# Mutating a nanobody against a BON domain-containing protein

The target is a BON domain-containing protein from Planctomycetota.

Target sequence: MLGKQGIPDKVLQKKVNQRLVRAGLGSGCSIAATVRNGQVTLSGMLQRDNQRRAVLRAASGVDGVKQVVDQLKVQIRKTYGKG

Starting nanobody, numbered sequentially rather than by an antibody scheme: QVQLAESGGGLVQPGGSLRLSCSASGGFDSIAILGWYRQAPGKQRELVASIFWHVNDYTNYADSVKGRFTISRDNVEKRVYLEMNNLKPEDTAVYYCNAEGHDDDYWGQGTQVTVSS

Here is the predicted structure of the unmutated complex.
Amino acid sequence: MLGKQGIPDKVLQKKVNQRLVRAGLGSGCSIAATVRNGQVTLSGMLQRDNQRRAVLRAASGVDGVKQVVDQLKVQIRKTYGKG
Amino acid sequence: QVQLAESGGGLVQPGGSLRLSCSASGGFDSIAILGWYRQAPGKQRELVASIFWHVNDYTNYADSVKGRFTISRDNVEKRVYLEMNNLKPEDTAVYYCNAEGHDDDYWGQGTQVTVSS
């Protein structure tokens, strides 16, 4: 009865969280995933924009995900005297 | 489980256009990213363009093709496209469709694109 259409959000949430851990983003990122009806919304902070791809890939590759909404932000760094 | 087939390659004059198509079959639901890579003789395979399957409006392009190439997808027909405009001799290569799953990558057999007068 619960084919891909019927996967409970709680189960999908757990799968997405497992994939996010495996993405290996390190301690400088704070990522939250919320799931509703197969839609995964990703929010929180990345240290660098090049980390966004790995996070999106991790969530998108989970069976049962119908859509991923990217609300991730990158920590803004002042660059006047970069060092 | 995922099987990819490319089409649309061929011989074209500089300044011309081609549209590559990649069809996908099998267990496609766990694929995250689809893309096009290319490899010219004696060179390493390089990313051309990529698009997320489940995330709207998220594409990536190699600097050398920005403004000339456009990647797009059709989720119903399970196809990804590469529209190539203003082609240059340096675009000559075998173009490969690629699908990235969670931990696995899948590759097509490639289609030749030759830009020459």
């Amino acid at each position: 009865m619960l084919g891909k259409q019927g996967i409970p959000d709680k189960v999908l949430q757990k799968k997405v969280n497992q994939r996010l851990v495996r993405a290996g983003l390190g301690s400088g990122c704070s990522i939250a995933a919320t799931v509703r009806n197969g839609q995964v919304t990703l929010s929180g902070m990345l240290q660098r924009d090049n980390q966004r791809r790995a996070v999106l890939r991790a969530a998108s590759g989970v069976d049962g995900v119908k859509q991923v909404v990217d609300q991730l932000k990158v920590q803004i760094r002042k660059t006047y005297g970069k060092g | 489980q995922v099987q990819l087939a490319e089409s649309g390659g061929g011989l074209v004059q500089p300044g011309g256009s081609l549209r590559l198509s990649c069809s996908a079959s099998g267990g496609f639901d766990s694929i995250a990213i689809l893309g096009w890579y290319r490899q010219a003789p004696g060179k390493q395979r390089e990313l051309v363009a990529s698009i997320f399957w489940h995330v709207n409006d998220y594409t990536n392009y190699a600097d050398s093709v920005k403004g000339r190439f456009t990647i797009s997808r059709d989720n119903v027909e399970k196809r990804v496209y590469l529209e190539m405009n203003n082609l240059k001799p340096e675009d000559t290569a075998v173009y490969y469709c690629n699908a990235e799953g969670h931990d696995d990558d899948y590759w097509g057999q490639g289609t030749q694109v030759t830009v020459s007068s």

Every structure and outcome here comes from computation, not from measurement.

## Step 1: V55M and E100D

What happens when the starting nanobody takes V55M in CDR2 and E100D in CDR3?

Prediction: The pair is expected to reduce affinity. Beforehand, binder V55 rests against target V68, and binder E100 forms salt bridges with target R53 and R57. The variant cannot be placed reliably. Aspartate may be too short or methionine may fit poorly, but their effects cannot be separated. The starting design remains the current lead.

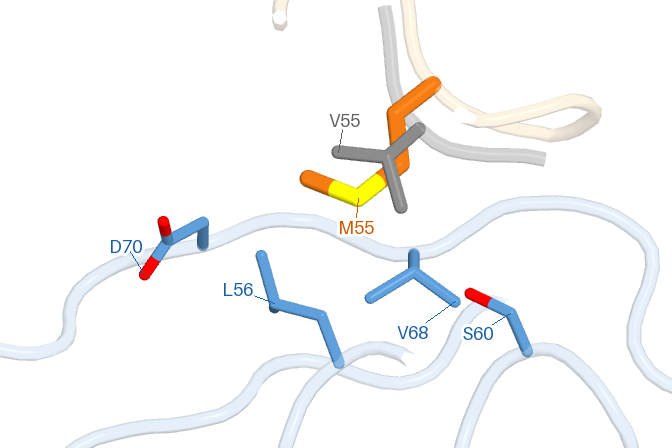
V55M, with the old side chain in gray, the new one in orange, and target L56, S60, V68 and D70 in blue. Only one of the repeated predictions is pictured each time, with dashes for its possible hydrogen bonds; the text follows the consensus of the predictions, so the two can differ.

## Step 2: H102N

How does H102N in CDR3 affect binding?

Prediction: The variant is predicted to bind better. Histidine touches and hydrogen-bonds to target R19. Asparagine still touches R19, adds contact with target G61, and hydrogen-bonds to the backbone of target A58 and G61. Its compact amide seems to suit this helix end. Binder D103 also gains a salt bridge to target R19, while binder D105 loses one to target R57. H102N is carried forward.

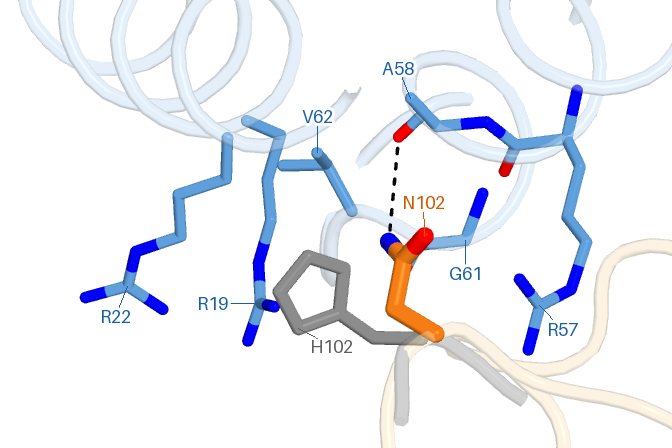
H102N beside target R19, A58 and G61.

## Step 3: D29S and Y58K

What follows from combining D29S in CDR1 with Y58K in CDR2?

Prediction: Together they are predicted to be advantageous. D29S removes a negative charge near target D63, leaving a serine that only grazes that region. Y58K keeps contact with target L56 and adds a salt bridge to target D70, though it puts a positive charge near target R52, which the tyrosine lay against. Better charge matching is a plausible reason, but neither mutation can be credited alone. Both join the current lead.

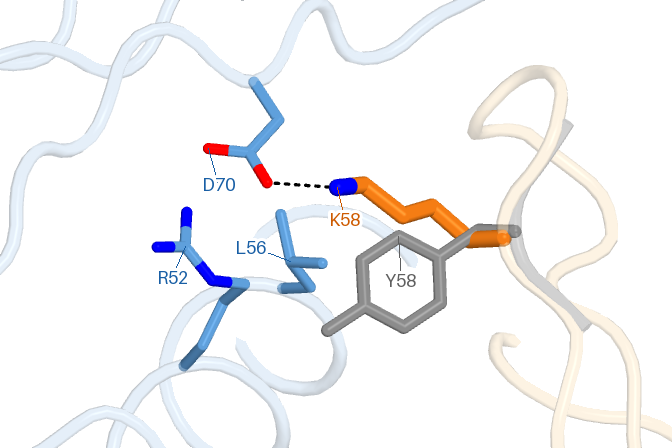
Y58K among target R52, L56 and D70.

## Step 4: N102Q and D105S

How does the current lead respond to N102Q and D105S, both in CDR3?

Prediction: This variant is expected to be a much weaker binder. In the current lead, binder N102 contacts target R19 and G61, and binder D105 pairs with target R57. No dependable binding arrangement emerges after mutation, so the longer amide, the missing charge or both could be responsible. Neither mutation is kept.

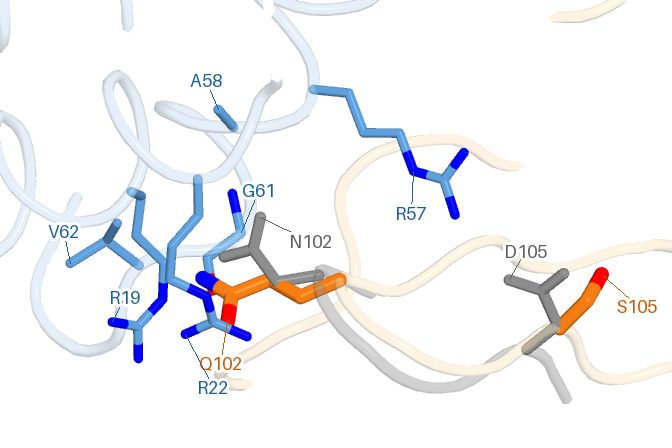
N102Q and D105S near target R19, R57 and G61.

## Step 5: G101T

Does adding a side chain through G101T in CDR3 matter?

Prediction: It is predicted to be tolerated, with binding about the same. Both glycine and threonine hydrogen-bond to target R57 through their own backbone, which may explain why the side chain matters little. The current lead keeps glycine.

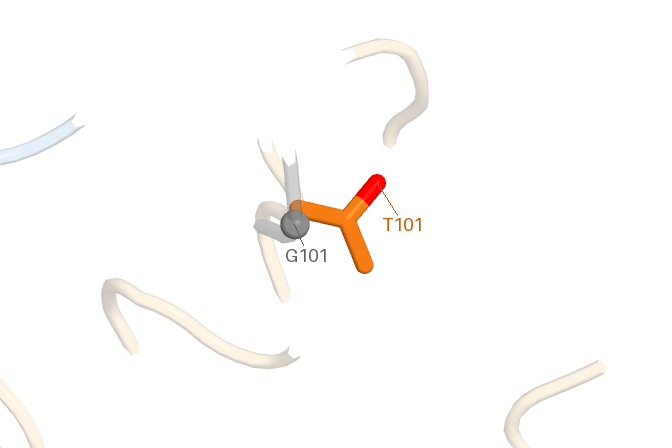
G101T, with no target residue close enough to be drawn.

## Step 6: S29A

What does removing a CDR1 hydroxyl with S29A do?

Prediction: The mutation is predicted to be harmful. Serine only brushes target S60, V62, D63 and V65, whereas alanine settles against D63. Elsewhere, binder H54 shifts a hydrogen bond from the backbone of target V65 to that of K66, and binder D105 loses its salt bridge to target R57. A hydroxyl may suit the acidic neighbour better, but the contacts do not clearly explain the result. Serine stays.

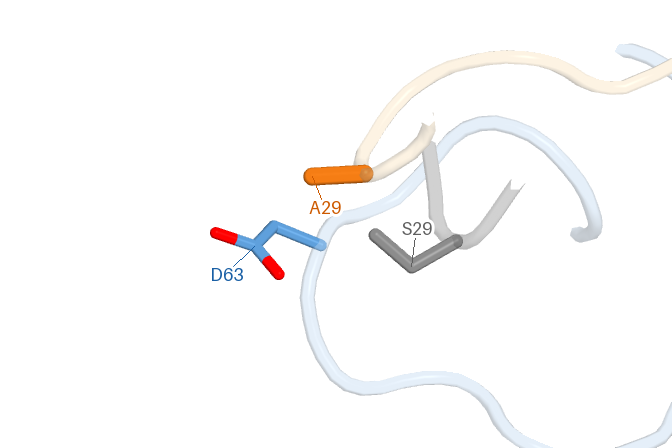
S29A next to target D63.

## Step 7: N56Q

What is the effect of lengthening a CDR2 amide with N56Q?

Prediction: Affinity is expected to be essentially unchanged. Either residue just skims target Q67 and V68, suggesting that this position contributes little to the interface. The mutation is not adopted.

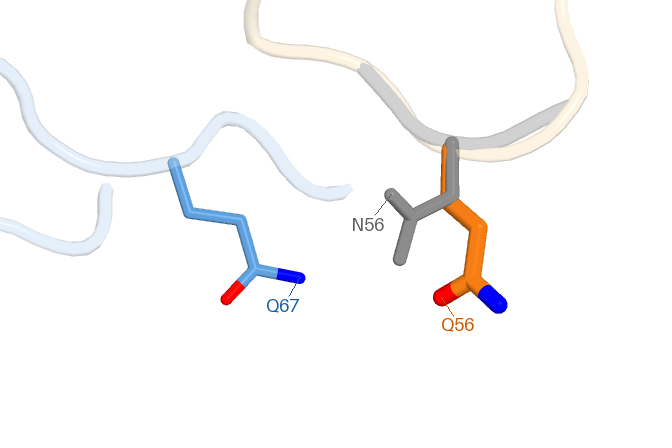
N56Q alongside target Q67.

## Step 8: I33D

How does the design fare with a negative charge from I33D in CDR1?

Prediction: It is predicted to bind worse. Isoleucine lies against target R53 and R57, and aspartate forms salt bridges with both. However, binder E100 loses its bridge to R53, and binder D105 its bridge to R57. The new acid probably competes for arginines that already have partners, while giving up nonpolar contact with their long side chains. Isoleucine is retained.

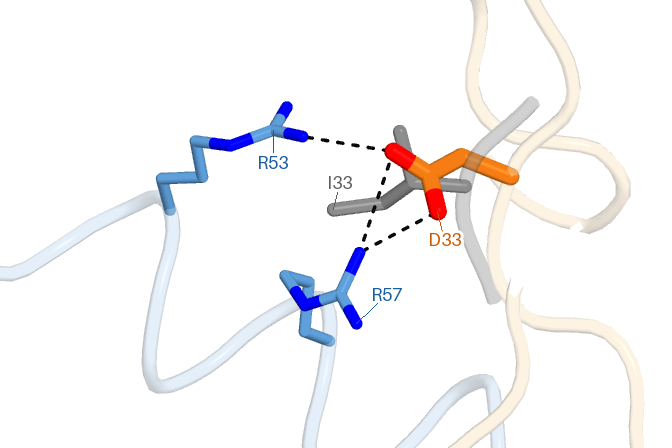
I33D with target R53 and R57.

## Step 9: S30L and F52E

What comes of pairing S30L in CDR1 with F52E in CDR2?

Prediction: The combination is predicted to be severely damaging. In the current lead, binder S30 touches target D63, and binder F52 sits on R53 and L56 of a target helix. The variant's placement is too uncertain to assign contacts. Losing the aromatic ring could be costly, as could putting leucine beside an acid. Both mutations are dropped.

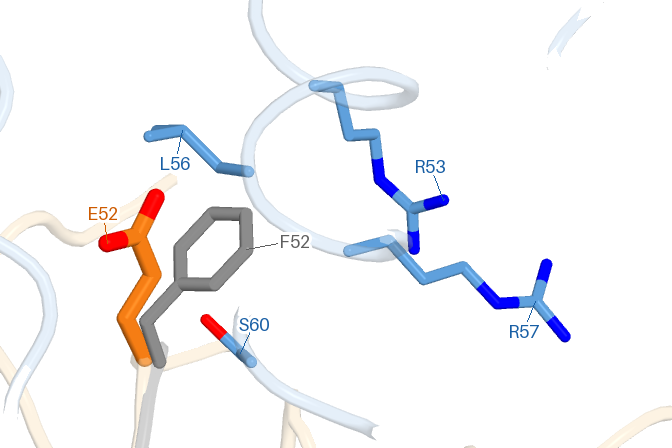
F52E overlaid on the earlier design's pose, with target R53, L56, R57 and S60.

## Step 10: F52Q and V55I

What if CDR2 takes F52Q and V55I instead?

Prediction: These mutations are expected to reduce affinity sharply. Binder F52 and V55 share target L56 and also touch target R53 and V68, respectively. The variant yields no trustworthy model of the complex. Disruption of this hydrophobic cluster is a reasonable guess, though either mutation could cause it. The current lead stands.

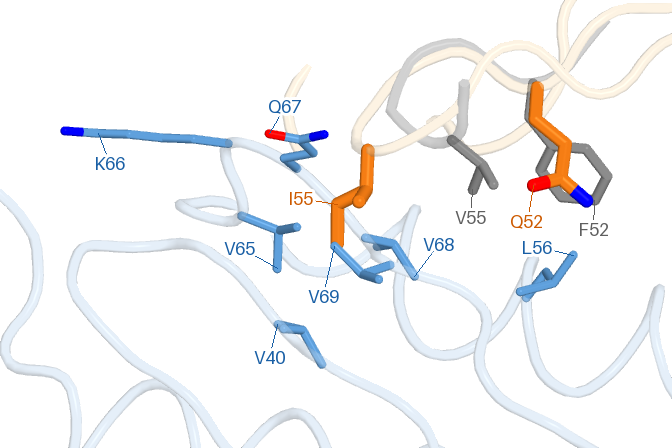
F52Q and V55I superimposed on the earlier design's pose, near target L56, Q67 and V68.

## Step 11: G101S

How does G101S in CDR3 compare with the current lead?

Prediction: Serine is predicted to be harmless, with no clear gain. Like threonine, it preserves the hydrogen bond from the binder's backbone to target R57, again suggesting room for a small side chain. Glycine remains.

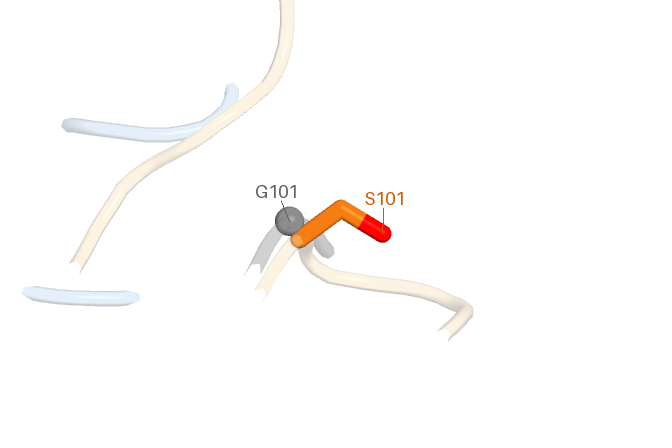
G101S, with no target residue near enough to appear.

## Step 12: N102Y

What does an aromatic ring in CDR3, introduced by N102Y, do to binding?

Prediction: The variant is expected to be a weaker binder. Tyrosine contacts target R19, R22 and A58 and hydrogen-bonds to the R19 backbone. It gives up asparagine's contact and hydrogen bond with target G61, and binder D103 loses its salt bridge to target R19. The ring's new contacts apparently fail to repay those losses, so asparagine stays.

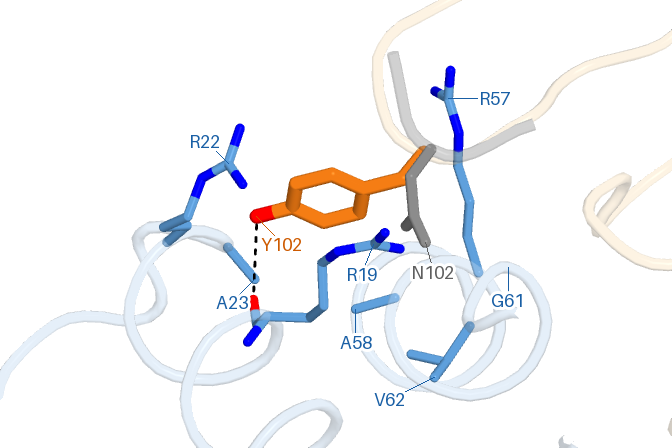
N102Y among target R19, R22, A58 and G61.

## Step 13: H54K

What happens when H54K places a lysine in CDR2?

Prediction: The mutation is expected to enhance affinity greatly. Both residues hydrogen-bond to the backbone of target S60 and V65 and pair backbone to backbone with target V68. Histidine lies against target K66 and Q67, whereas lysine lies along S60, V65 and K66. Its flexible chain may fit better where the helix turns into a loop, and its positive charge may suit the carbonyl oxygens there. The predicted gain comes despite lost CDR3 polar contacts with target R57 and G61. H54K enters the current lead.

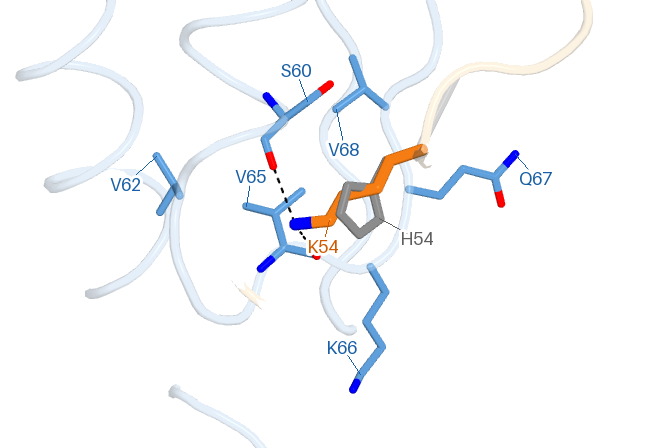
H54K beside target S60, V65, K66, Q67 and V68.

## Step 14: S50N and F52Y

How do S50N and F52Y in CDR2 perform together?

Prediction: They are predicted to be harmful. Binder position 50 makes no consistent target contact with either residue. At position 52, phenylalanine touches target R53, L56 and R57, but tyrosine keeps only L56. The added hydroxyl may shift the ring, although an indirect effect of S50N cannot be excluded. Neither is carried forward.

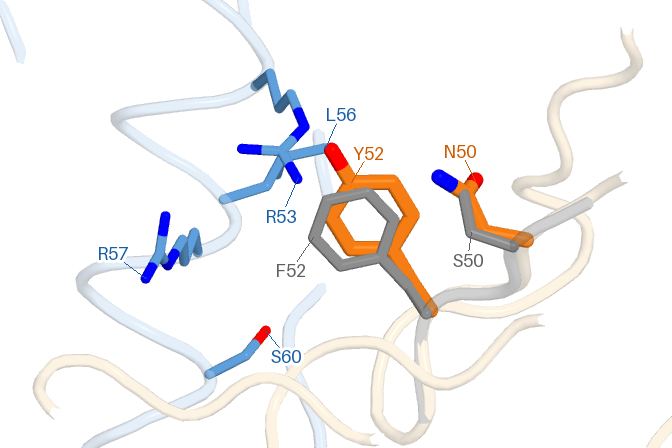
F52Y and S50N with target R53, L56, R57 and S60.

## Step 15: V55A

What results from shortening a CDR2 side chain with V55A?

Prediction: The design is predicted to bind far worse. Valine spans target L56 on the helix and V68 on the strand. Alanine scarcely reaches V68, and binder K58 also loses contact with target L56. Valine's branched side chain probably fills a hydrophobic space that alanine leaves open. Valine is kept.

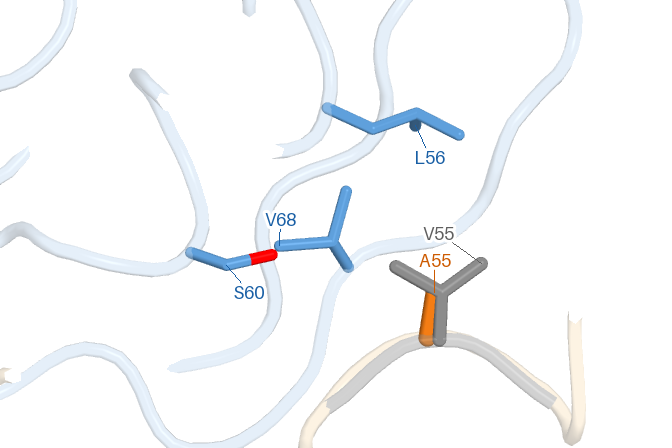
V55A near target L56, S60 and V68.

## Step 16: E100Y and D103N

What is the effect of replacing two CDR3 acids through E100Y and D103N?

Prediction: A much weaker binder is expected. In the current lead, binder E100 bridges to target R53 and R57, and binder D103 to target R19. The variant cannot be positioned with confidence. Neither replacement can form a salt bridge, a likely cause, but each mutation's share is unknown. Both acids stay.

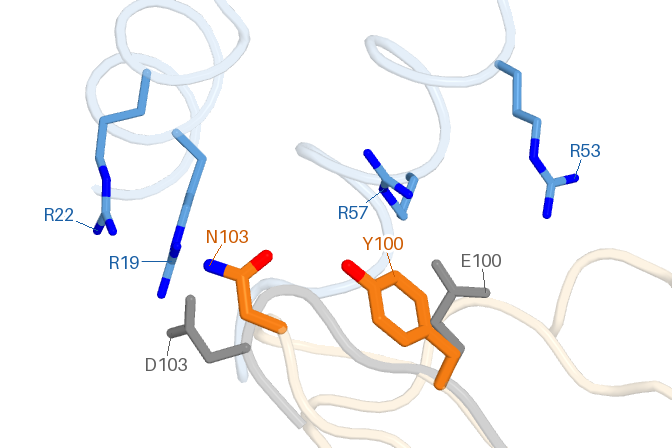
E100Y and D103N laid onto the earlier design's pose, with target R19, R22, R53 and R57.

## Step 17: N56S

Does the smaller side chain of N56S in CDR2 make a difference?

Prediction: The mutation is predicted to be neutral. Serine, like asparagine, makes only glancing contact with target Q67, and the other contacts hold. As with glutamine, this points to a peripheral position. The current lead is unchanged.

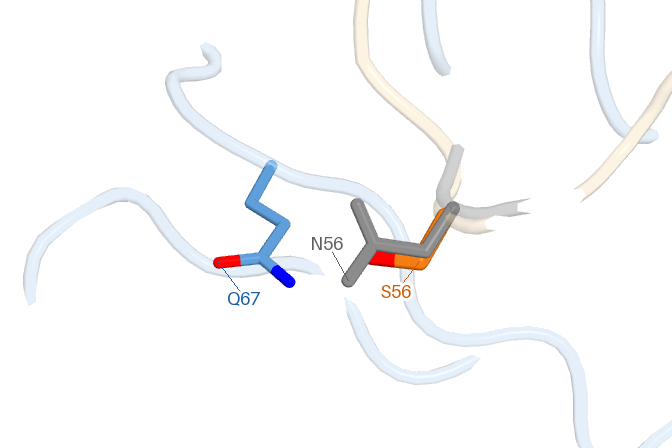
N56S next to target Q67.

## Step 18: N102Y

How does N102Y in CDR3 fare now that the binder carries K54?

Prediction: It is again expected to reduce affinity. Tyrosine adds contact with target R22 but loses asparagine's contact with target G61 and its hydrogen bond to the backbone of target A58. Binder G101 and D105 regain their bonds to target R57, yet binder D103 once more loses its salt bridge to target R19. The repetition suggests that the ring interferes with that pairing. Asparagine is retained.

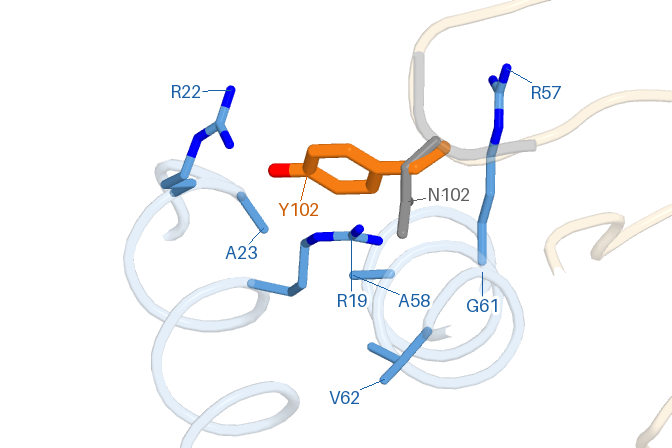
N102Y beside target R19, R22, R57, A58 and G61.

## The resulting design

The best design carries D29S, H54K, Y58K and H102N. It is predicted to bind far better than the starting nanobody, and its interface is modelled with confidence.

Final sequence: QVQLAESGGGLVQPGGSLRLSCSASGGFSSIAILGWYRQAPGKQRELVASIFWKVNDKTNYADSVKGRFTISRDNVEKRVYLEMNNLKPEDTAVYYCNAEGNDDDYWGQGTQVTVSS

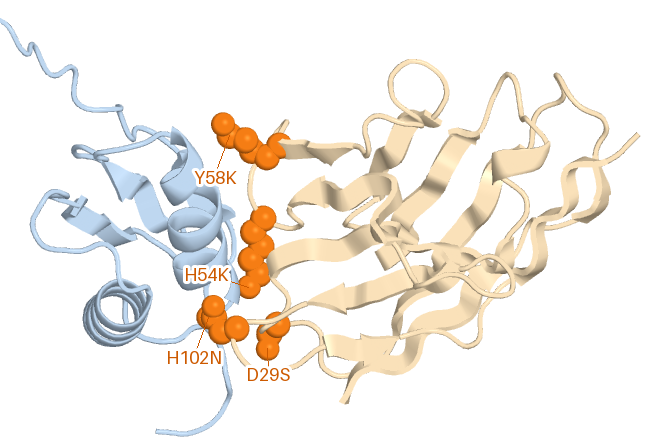
The whole final complex, with the target in pale blue, the binder in pale orange and side chains that differ from the start as orange spheres.

## What this target wants from a binder

The predictions favor a nonpolar centre: binder I33 and F52 against the target helix bearing R53, L56 and R57, and binder V55 between target L56 and V68. Next to it, they strongly favor lysine over histidine at binder position 54, hydrogen-bonding to the backbone of target S60 and V65.

Around that centre, they favor matched charges and small polar groups. Binder E100 pairs with target R53 and R57, binder D103 with target R19, and binder K58 with target D70, although these positions, like 52, are tested only in double mutations. Asparagine is preferred at binder position 102, by target A58 and G61, and serine at binder position 29, where it hydrogen-bonds to target D63 in the final design. Binder positions 56 and 101 accept the polar replacements tried.

The predictions disfavor shrinking binder V55, placing tyrosine at 102 or alanine at 29, and every combination tried that replaces F52 or E100. They also disfavor an acid at binder position 33: even on this arginine-rich surface, new salt bridges appear to be a poor trade when they cost nonpolar contact and existing charge pairs.